Designing a minibinder for Haloferax UspA

The target is the universal stress protein UspA from Haloferax.

Target sequence: MYHTVLVPTDGSARSRAAARRAIDLAGVYGASIHALAVIDTADLGLWTASDVPVERVQASLRDDAEMAVEEVASLAADAGVPCETAVRIGVPYREILDATAEADADLVVMATHGRTGLEHAVLGSTTERVVRLSDVAVLTVRE

Starting binder: MLFRVKIYPLDEDYNLTFVESAEVDSDKDDDDSEIYKRANKLFNELPLQPDESVTFKQGNFKVKVEPSEEQIKKLQ

The predicted pose of the binder on its target:
Amino acid sequence: MYHTVLVPTDGSARSRAAARRAIDLAGVYGASIHALAVIDTADLGLWTASDVPVERVQASLRDDAEMAVEEVASLAADAGVPCETAVRIGVPYREILDATAEADADLVVMATHGRTGLEHAVLGSTTERVVRLSDVAVLTVRE
Amino acid sequence: MLFRVKIYPLDEDYNLTFVESAEVDSDKDDDDSEIYKRANKLFNELPLQPDESVTFKQGNFKVKVEPSEEQIKKLQ
Repeated sequence: MYHTVLVPTDGSARSRAAARRAIDLAGVYGASIHALAVIDTADLGLWTASDVPVERVQASLRDDAEMAVEEVASLAADAGVPCETAVRIGVPYREILDATAEADADLVVMATHGRTGLEHAVLGSTTERVVRLSDVAVLTVRE
Repeated sequence: MLFRVKIYPLDEDYNLTFVESAEVDSDKDDDDSEIYKRANKLFNELPLQPDESVTFKQGNFKVKVEPSEEQIKKLQ
């Protein structure tokens, strides 16, 4: 049985598909959703090399992350499934693993790919690392 | 129902081939292995769509559960 399902989201269509799948499962088991967006510190490093003040970059990335988790919360609310949201800053796979443990989640639901395959080929897959390293079962969803 | 179990060494690059692969009938309770017992439980709890999989850690292995080729045809 499942009580808390962790759903990482980056706002992509693939992560929304994973979120919908997780919400359907949570409804079946009477579980809640923990929606998580991670602000990748690598992204912060790329932008802090510009003339843009770091506070403006951080605010923009936080707005994007909050929009991503609010979207999952909206999908959960439409389905009558309880949902909490969180935004973290760090290395995505590490933050996902840490959040899974801290929320006492018993399932992680993730998309097989986040954005385009180009990102996947260059930086490696957050999903692959979570799958490899998670102590909790990981359901991978493909749309 | 038939499902597929793939077993991988823990802490290895996913570019390596799995150390074991088997197709299992979820309706049969004929395996005493903790890996296969847990895989069967997960397959029954999480109705997998085509191209979905679930993974879990057991001992020094990472285990992947996915629908068999025949089950994928039935689900589509």

Every structure and change in binding described here is a computed prediction, not a measurement.

1. The first step is Glu45Arg + Asp51Ser + Val54Ile + Thr55Val. The binder's Glu45, in helix 1, hydrogen-bonds to target Tyr2. Its loop residue Asp51 touches target Arg142, while Val54 and Thr55, in strand 3, meet target Leu139 and Val131. The result is expected to be a weaker binder, so the start remains the baseline. Ile54 adds contact with target Ala137, but Arg45 loses Tyr2, a plausible cost.

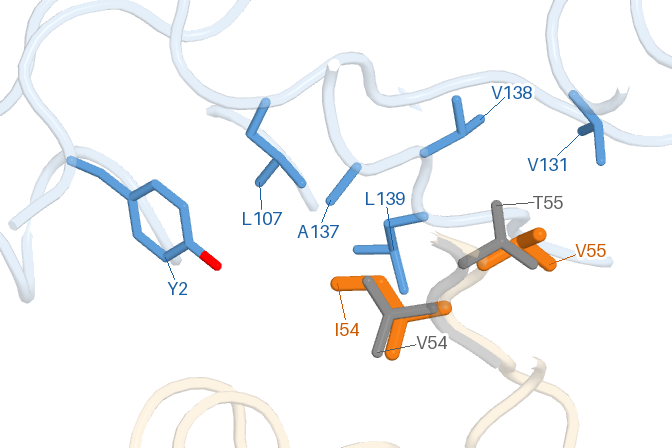
Thr55Val and Val54Ile near target Val131, Ala137 and Leu139, with old side chains gray, new ones orange and target residues blue. These views use one predicted model apiece and draw its polar contacts as dashes; the discussion ignores those that don't recur across predictions.

2. Next comes Leu48Gln + Glu52Ala + Lys62Arg. Loop residue Leu48 only grazes the target, Glu52 in strand 3 forms a salt bridge with target Arg21, and Lys62 in strand 4 lies against target Arg132. The edits are predicted to diminish binding sharply and are dropped. Ala52 has neither charge nor reach, the likeliest problem, even though the binder's Asp51 takes over pairing with Arg21.

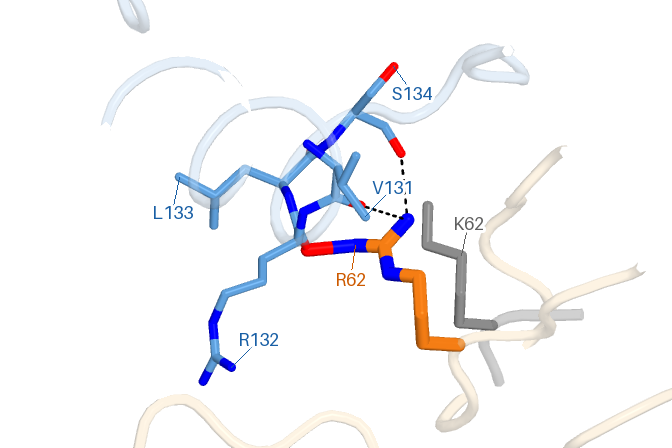
Lys62Arg beside target Val131, Arg132 and Ser134.

3. Glu45Asp + Gln49Asp + Asp51Glu + Glu52Thr alters the binder's contacts with target Tyr2, Arg21 and Arg142, including loop residue Gln49, which brushes Arg21. A weaker binder is expected, and the baseline stands. The shorter Asp45 loses the Tyr2 hydrogen bond and Thr52 loses Arg21. A new salt bridge from Asp49 to Arg21 apparently cannot compensate.

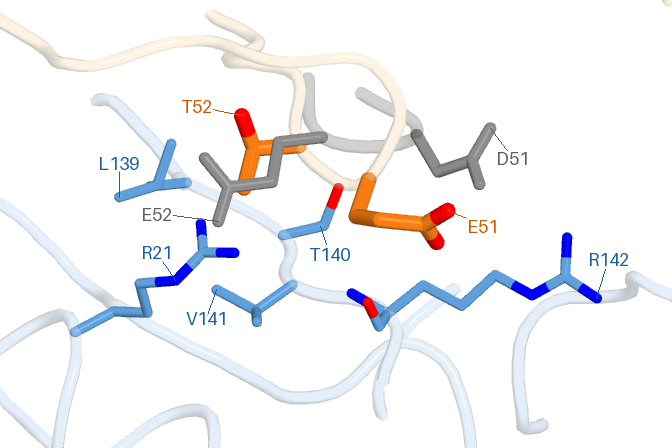
Glu52Thr and Asp51Glu with target Arg21, Val141 and Arg142.

4. In Tyr14Phe + Leu46Lys + Pro47Val + Asp51Ala, the most enclosed residue appears to be Leu46, in helix 1, nestled against target Tyr2, Leu25 and Leu107. The binder's Tyr14 (strand 2), Pro47 (loop) and Asp51 meet target Arg132, Arg21 and Arg142, respectively. Predicted binding is greatly diminished, and nothing is kept. Lys46 all but leaves the hydrophobic patch, which probably suits a charge poorly. Phe14 and Ala51 also lose most of their contact.

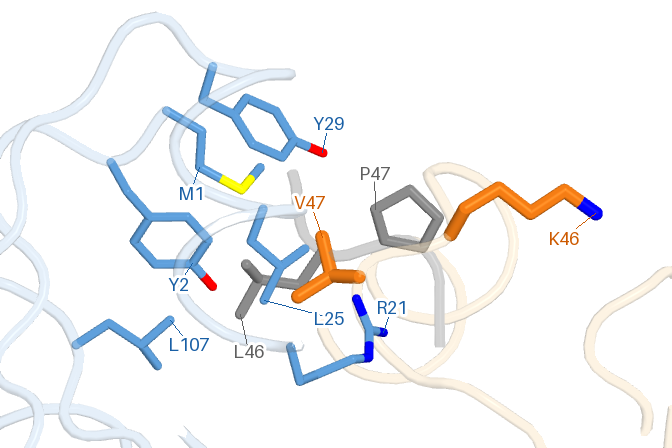
Pro47Val and Leu46Lys near target Tyr2, Leu25 and Tyr29.

5. Leu10Thr + Leu46Val + Asp51Met + Val54Ile changes Leu10, in strand 1 and without steady contact, and the residues facing target Leu25, Arg142 and Leu139. This too is expected to be a weaker binder and is set aside. The smaller Val46 trades target Leu107 for Leu139, and Ile54 again reaches Ala137. Fit may matter beyond hydrophobicity, though the contacts single out no cause.

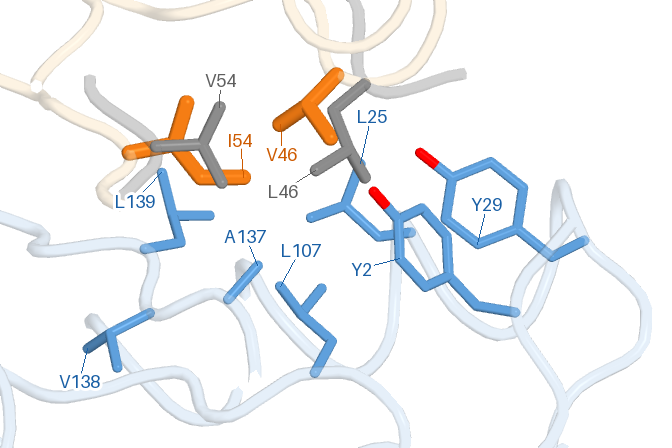
Leu46Val and Val54Ile among target Leu25, Leu107, Ala137 and Leu139.

6. Pro47Ala + Asp51Asn edits the loop before strand 3, where Pro47's backbone bonds to target Arg21 and Asp51 rests on target Arg142. The pair is predicted to boost binding and becomes the baseline. Ala47 keeps its bond, Asn51 hydrogen-bonds to the Arg142 backbone, and Leu46 gains a backbone bond to Arg21 while losing target Leu107. Removing proline may let the loop settle and extend the strand pairing, but neither edit is tested alone.

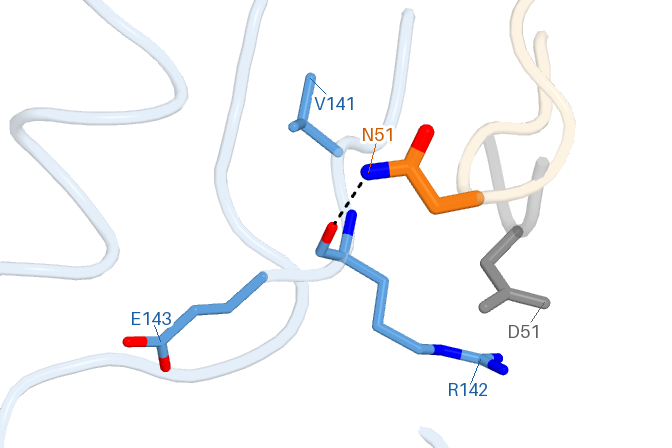
Asp51Asn beside target Val141, Arg142 and Glu143.

7. Phe56Leu + Lys62Arg follows. Phe56, in strand 3, touches target Ala137, and Lys62 bonds to the target backbone around Arg132. Predicted binding is essentially unchanged, so the baseline stays. Leu56 still meets Ala137 and Arg62 makes similar backbone bonds, suggesting that both substitutes do much the same job.

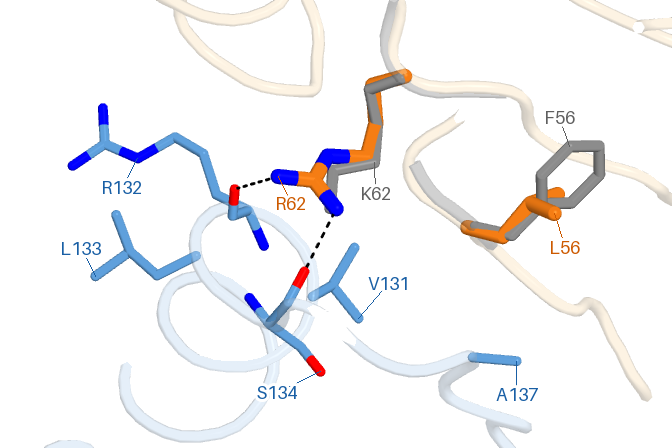
Lys62Arg and Phe56Leu with target Arg132, Ser134 and Ala137.

8. Of the residues in Pro9Lys + Glu34Ala + Ser53Glu + Glu69Asp, only Ser53 in strand 3 has a steady contact, pairing backbones with target Thr140. The others sit in strand 1 and the two helices. The design is expected to be a stronger binder, and all four edits carry forward. Glu53 keeps the pairing and the binder's Tyr14 picks up target Leu133, but the contacts leave the gain largely unexplained.

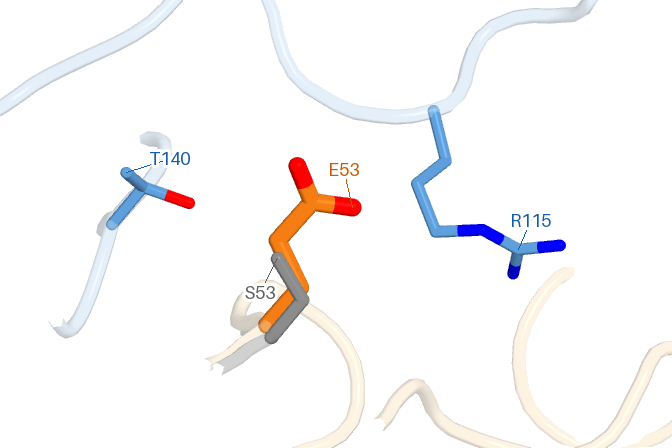
Ser53Glu with target Arg115 and Thr140.

9. Glu45Asn + Glu52Gln + Lys62Arg + Gln76Asp changes the partners of target Tyr2, Arg21 and Arg132, plus the binder's free C-terminal residue. A much weaker binder is predicted, and the step is discarded. Asn45 loses Tyr2, while Gln52 hydrogen-bonds to Arg21 without a salt bridge. Since Arg62 was tolerated in step 7, the two lost glutamates are the main suspects.

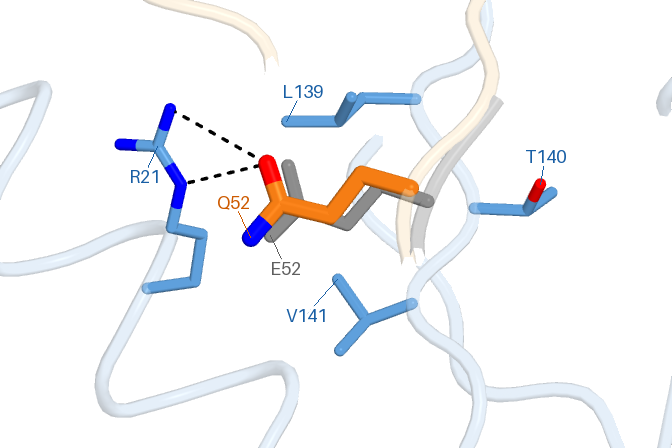
Glu52Gln near target Arg21 and Val141.

10. Ile7Val + Leu10Gln + Pro67Leu works at the margins. Ile7 (strand 1) and Pro67 (strand 4) make no steady contact, and Leu10 skims target Arg132. The edits are predicted to leave binding about the same and are not retained. Gln10 bonds to the Arg132 backbone, perhaps too exposed a contact to add much.

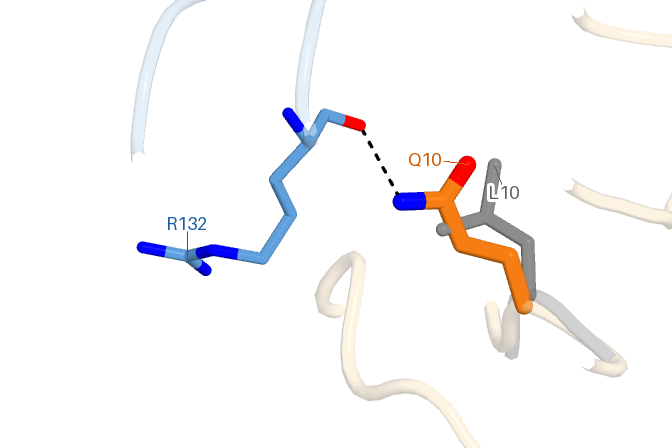
Leu10Gln beside target Arg132.

11. With Tyr14Lys + Glu45Pro, the binder replaces the ring touching target Leu133 and the glutamate bonded to target Tyr2. The change is predicted to diminish binding, leaving the baseline in place. Lys14 still reaches Leu133. Pro45 leans on target Tyr29 but loses Tyr2, and proline may also strain the end of the helix.

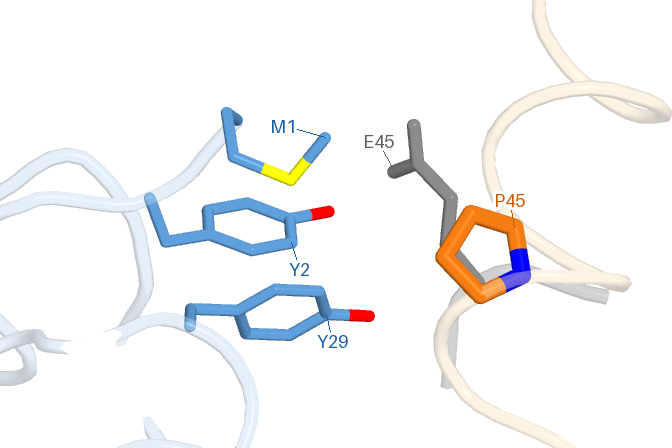
Glu45Pro near target Tyr2 and Tyr29.

12. Lys6Ile + Leu46Tyr + Gln49Met + Glu52Met alters Lys6, a strand 1 residue without steady contact, along with Leu46 on target Tyr2 and Leu25, and Gln49 and Glu52 at target Arg21. The expected result is a weaker binder, which is not kept. Tyr46 hydrogen-bonds to Tyr2 and spreads onto target Leu107 and Leu139. Met52 preserves the packing but not the salt bridge, so the missing charge may outweigh those additions.

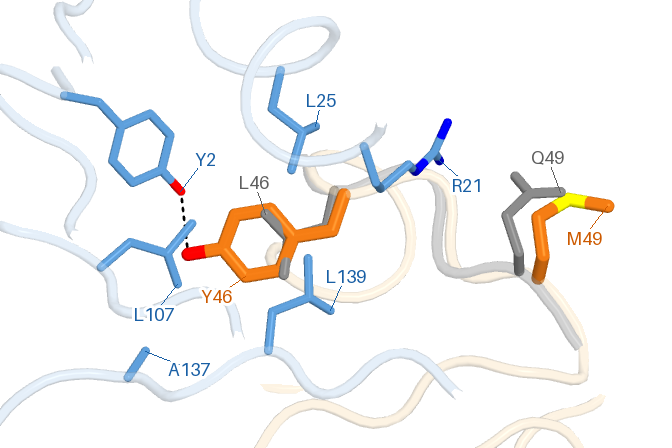
Leu46Tyr and Gln49Met with target Tyr2, Arg21, Leu25 and Leu107.

13. In Lys6Glu + Ala47Phe + Glu66Lys + Ile72Val, only Ala47 engages the target, through its backbone bond to Arg21. Glu66 sits in strand 4 and Ile72 in helix 2. No real change in binding is predicted, and the baseline holds. Phe47 keeps the bond and reaches target Val28, so this position seems to accept bulk without rewarding it.

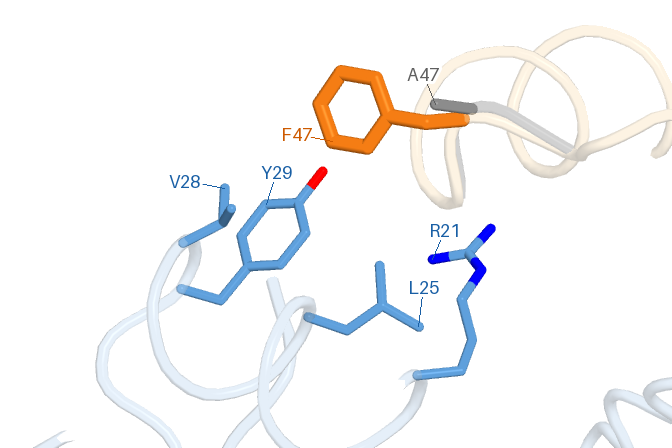
Ala47Phe near target Arg21 and Val28.

14. Lys6Ser + Lys62Glu + Pro67Leu combines two positions lacking steady contact with a charge reversal at Lys62, which lies on target Arg132 and bonds to the nearby backbone. The trio is predicted to boost binding and forms the new baseline. Glu62 makes a salt bridge with Arg132, Glu53 makes one with target Arg142, and the binder's Lys57 shifts from target Asp135 to the Val131 backbone. Better charge matching is plausible, though no edit is isolated.

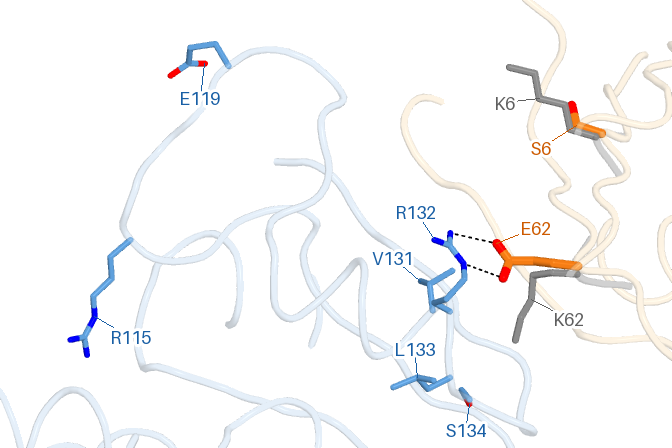
Lys62Glu and Lys6Ser with target Arg115, Glu119 and Arg132.

15. Leu10Ile + Glu53Tyr changes Leu10, now against target Arg132, and Glu53, which pairs with target Thr140 and Arg142. Binding is expected to hold level, and neither edit is adopted. Ile10 keeps its contact. Tyr53 gives up the salt bridge but lies on Thr140 and retains the backbone pairing, which may matter more than the side chain.

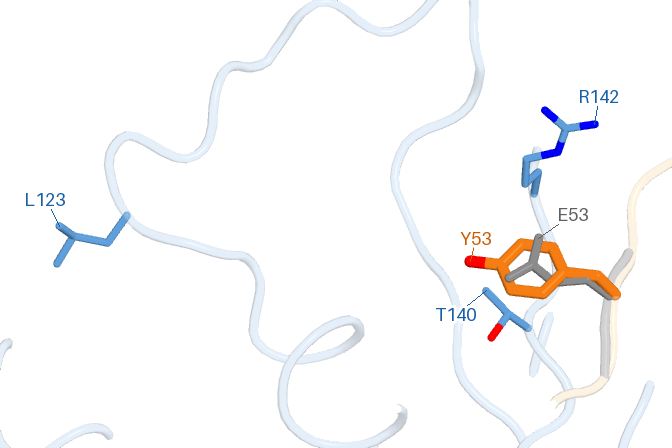
Glu53Tyr with target Thr140 and Arg142.

16. Leu10Gln + Asp31Ser + Arg38Lys + Glu62Lys changes two contacts with target Arg132, plus Asp31 (loop) and Arg38 (helix 1), both away from the interface. Predicted binding stays about the same, as does the baseline. Gln10 and Lys62 bond to the target backbone, and the binder's Lys57 returns to target Asp135. These contacts may replace the lost salt bridge, which cautions against crediting Glu62 alone for step 14.

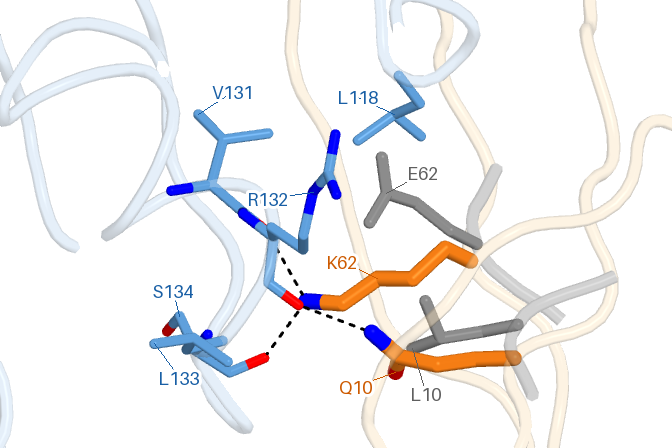
Glu62Lys and Leu10Gln around target Val131, Arg132 and Ser134.

17. Glu45Asp + Asn51Phe + Glu52Asp + Glu53Phe replaces the residues bonded to target Tyr2, Arg21 and Arg142. It is expected to give a weaker binder and is dropped. Asp52 abandons Arg21 for Arg142, Phe51 loses the backbone pairing with Arg142, and Asp45 loses the Tyr2 hydrogen bond. Phe53 finds target Leu123, but the strand seems to have shifted, suggesting that length matters alongside charge at position 52.

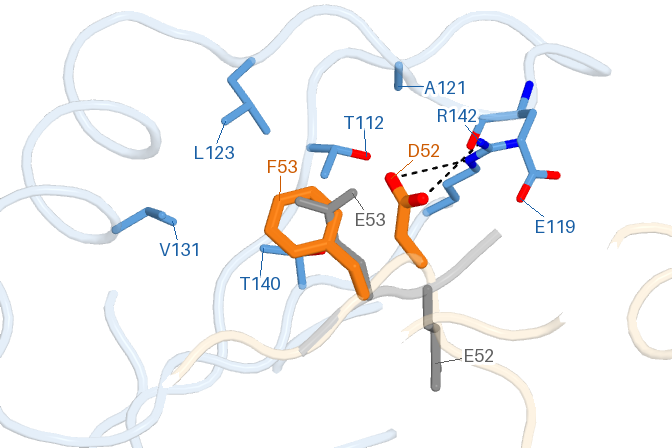
Glu52Asp and Glu53Phe with target Leu123, Thr140 and Arg142.

18. Leu16Pro + Asp29Val involves Leu16, in strand 2 against target Arg132, and Asp29, a loop residue with no steady contact. The prediction is for little change in binding, so the baseline remains. Pro16 still touches Arg132, and this peripheral contact appears undemanding.

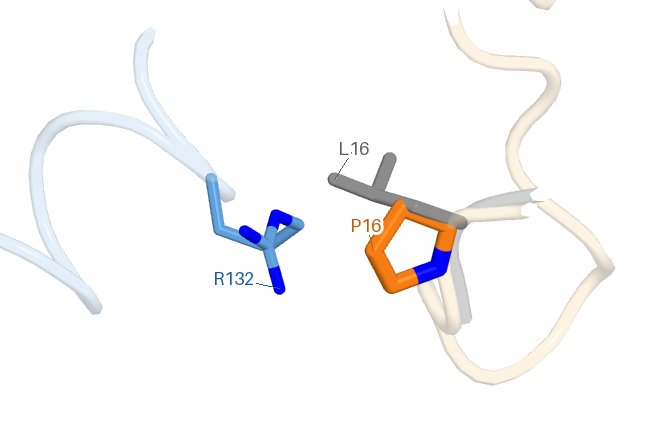
Leu16Pro beside target Arg132.

19. Leu16Asp + Leu46Ile + Asn51Phe + Glu52Leu changes the residues facing target Arg132, Leu25, Arg142 and Arg21, respectively. These edits are predicted to diminish binding severely and are not kept. Asp16 gains a salt bridge with Arg132, but Ile46 loses target Tyr2 and Leu25, and Leu52 cannot pair with Arg21's charge. Those two losses probably dominate.

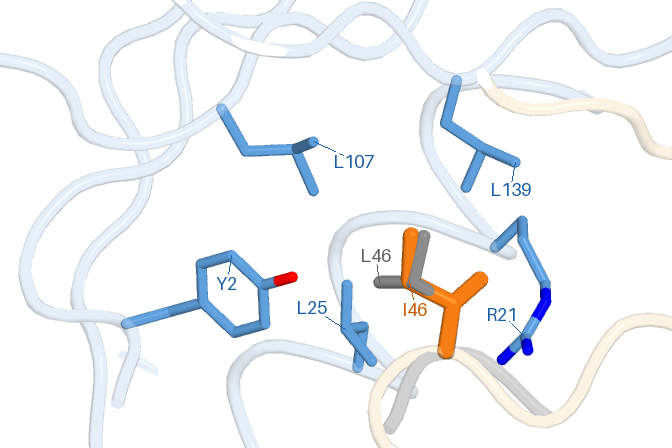
Leu46Ile near target Tyr2, Leu25 and Leu139.

The best design is the baseline from step 14, carrying Lys6Ser + Pro9Lys + Glu34Ala + Pro47Ala + Asp51Asn + Ser53Glu + Lys62Glu + Pro67Leu + Glu69Asp. It is expected to be a much stronger binder than the start, and its interface is predicted with confidence.

Final binder: MLFRVSIYKLDEDYNLTFVESAEVDSDKDDDDSAIYKRANKLFNELALQPNEEVTFKQGNFEVKVELSDEQIKKLQ

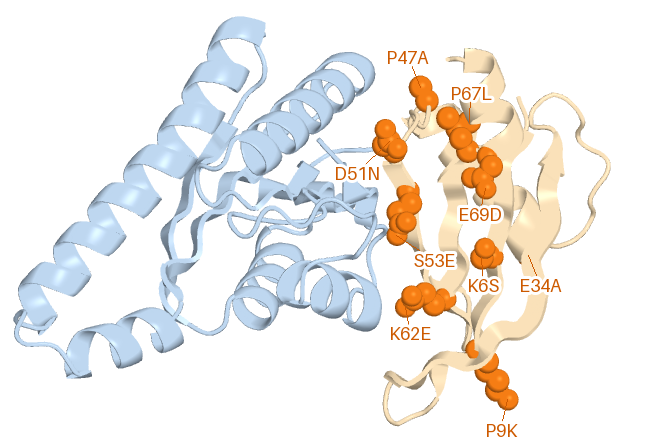
The final complex, with the target pale blue, the binder pale orange and side chains that differ from the start as orange spheres.

The predictions favor a binder that lays a strand along the target's last strand, with binder positions 51, 53 and 55 pairing backbones with target Arg142, Thr140 and Val138. Binder Val54 and Phe56 cover target Leu139 and Ala137. Alanine at 47 with asparagine at 51 suits the approaching loop, while 53 accepts glutamate or tyrosine.

Three binder side chains look most worth preserving: Glu45 to hydrogen-bond with target Tyr2, Leu46 to fit against Tyr2 and Leu25, and Glu52 to form a salt bridge with Arg21. Every step replacing any of them is predicted to diminish binding, although always in company with other edits. Around target Arg132 there is more freedom, with glutamate or lysine workable at binder position 62 and some latitude at 10 and 16.

The predictions argue against shortening or neutralizing the glutamates at 45 and 52, charging or reshaping Leu46, and giving up any of these for extra contacts elsewhere.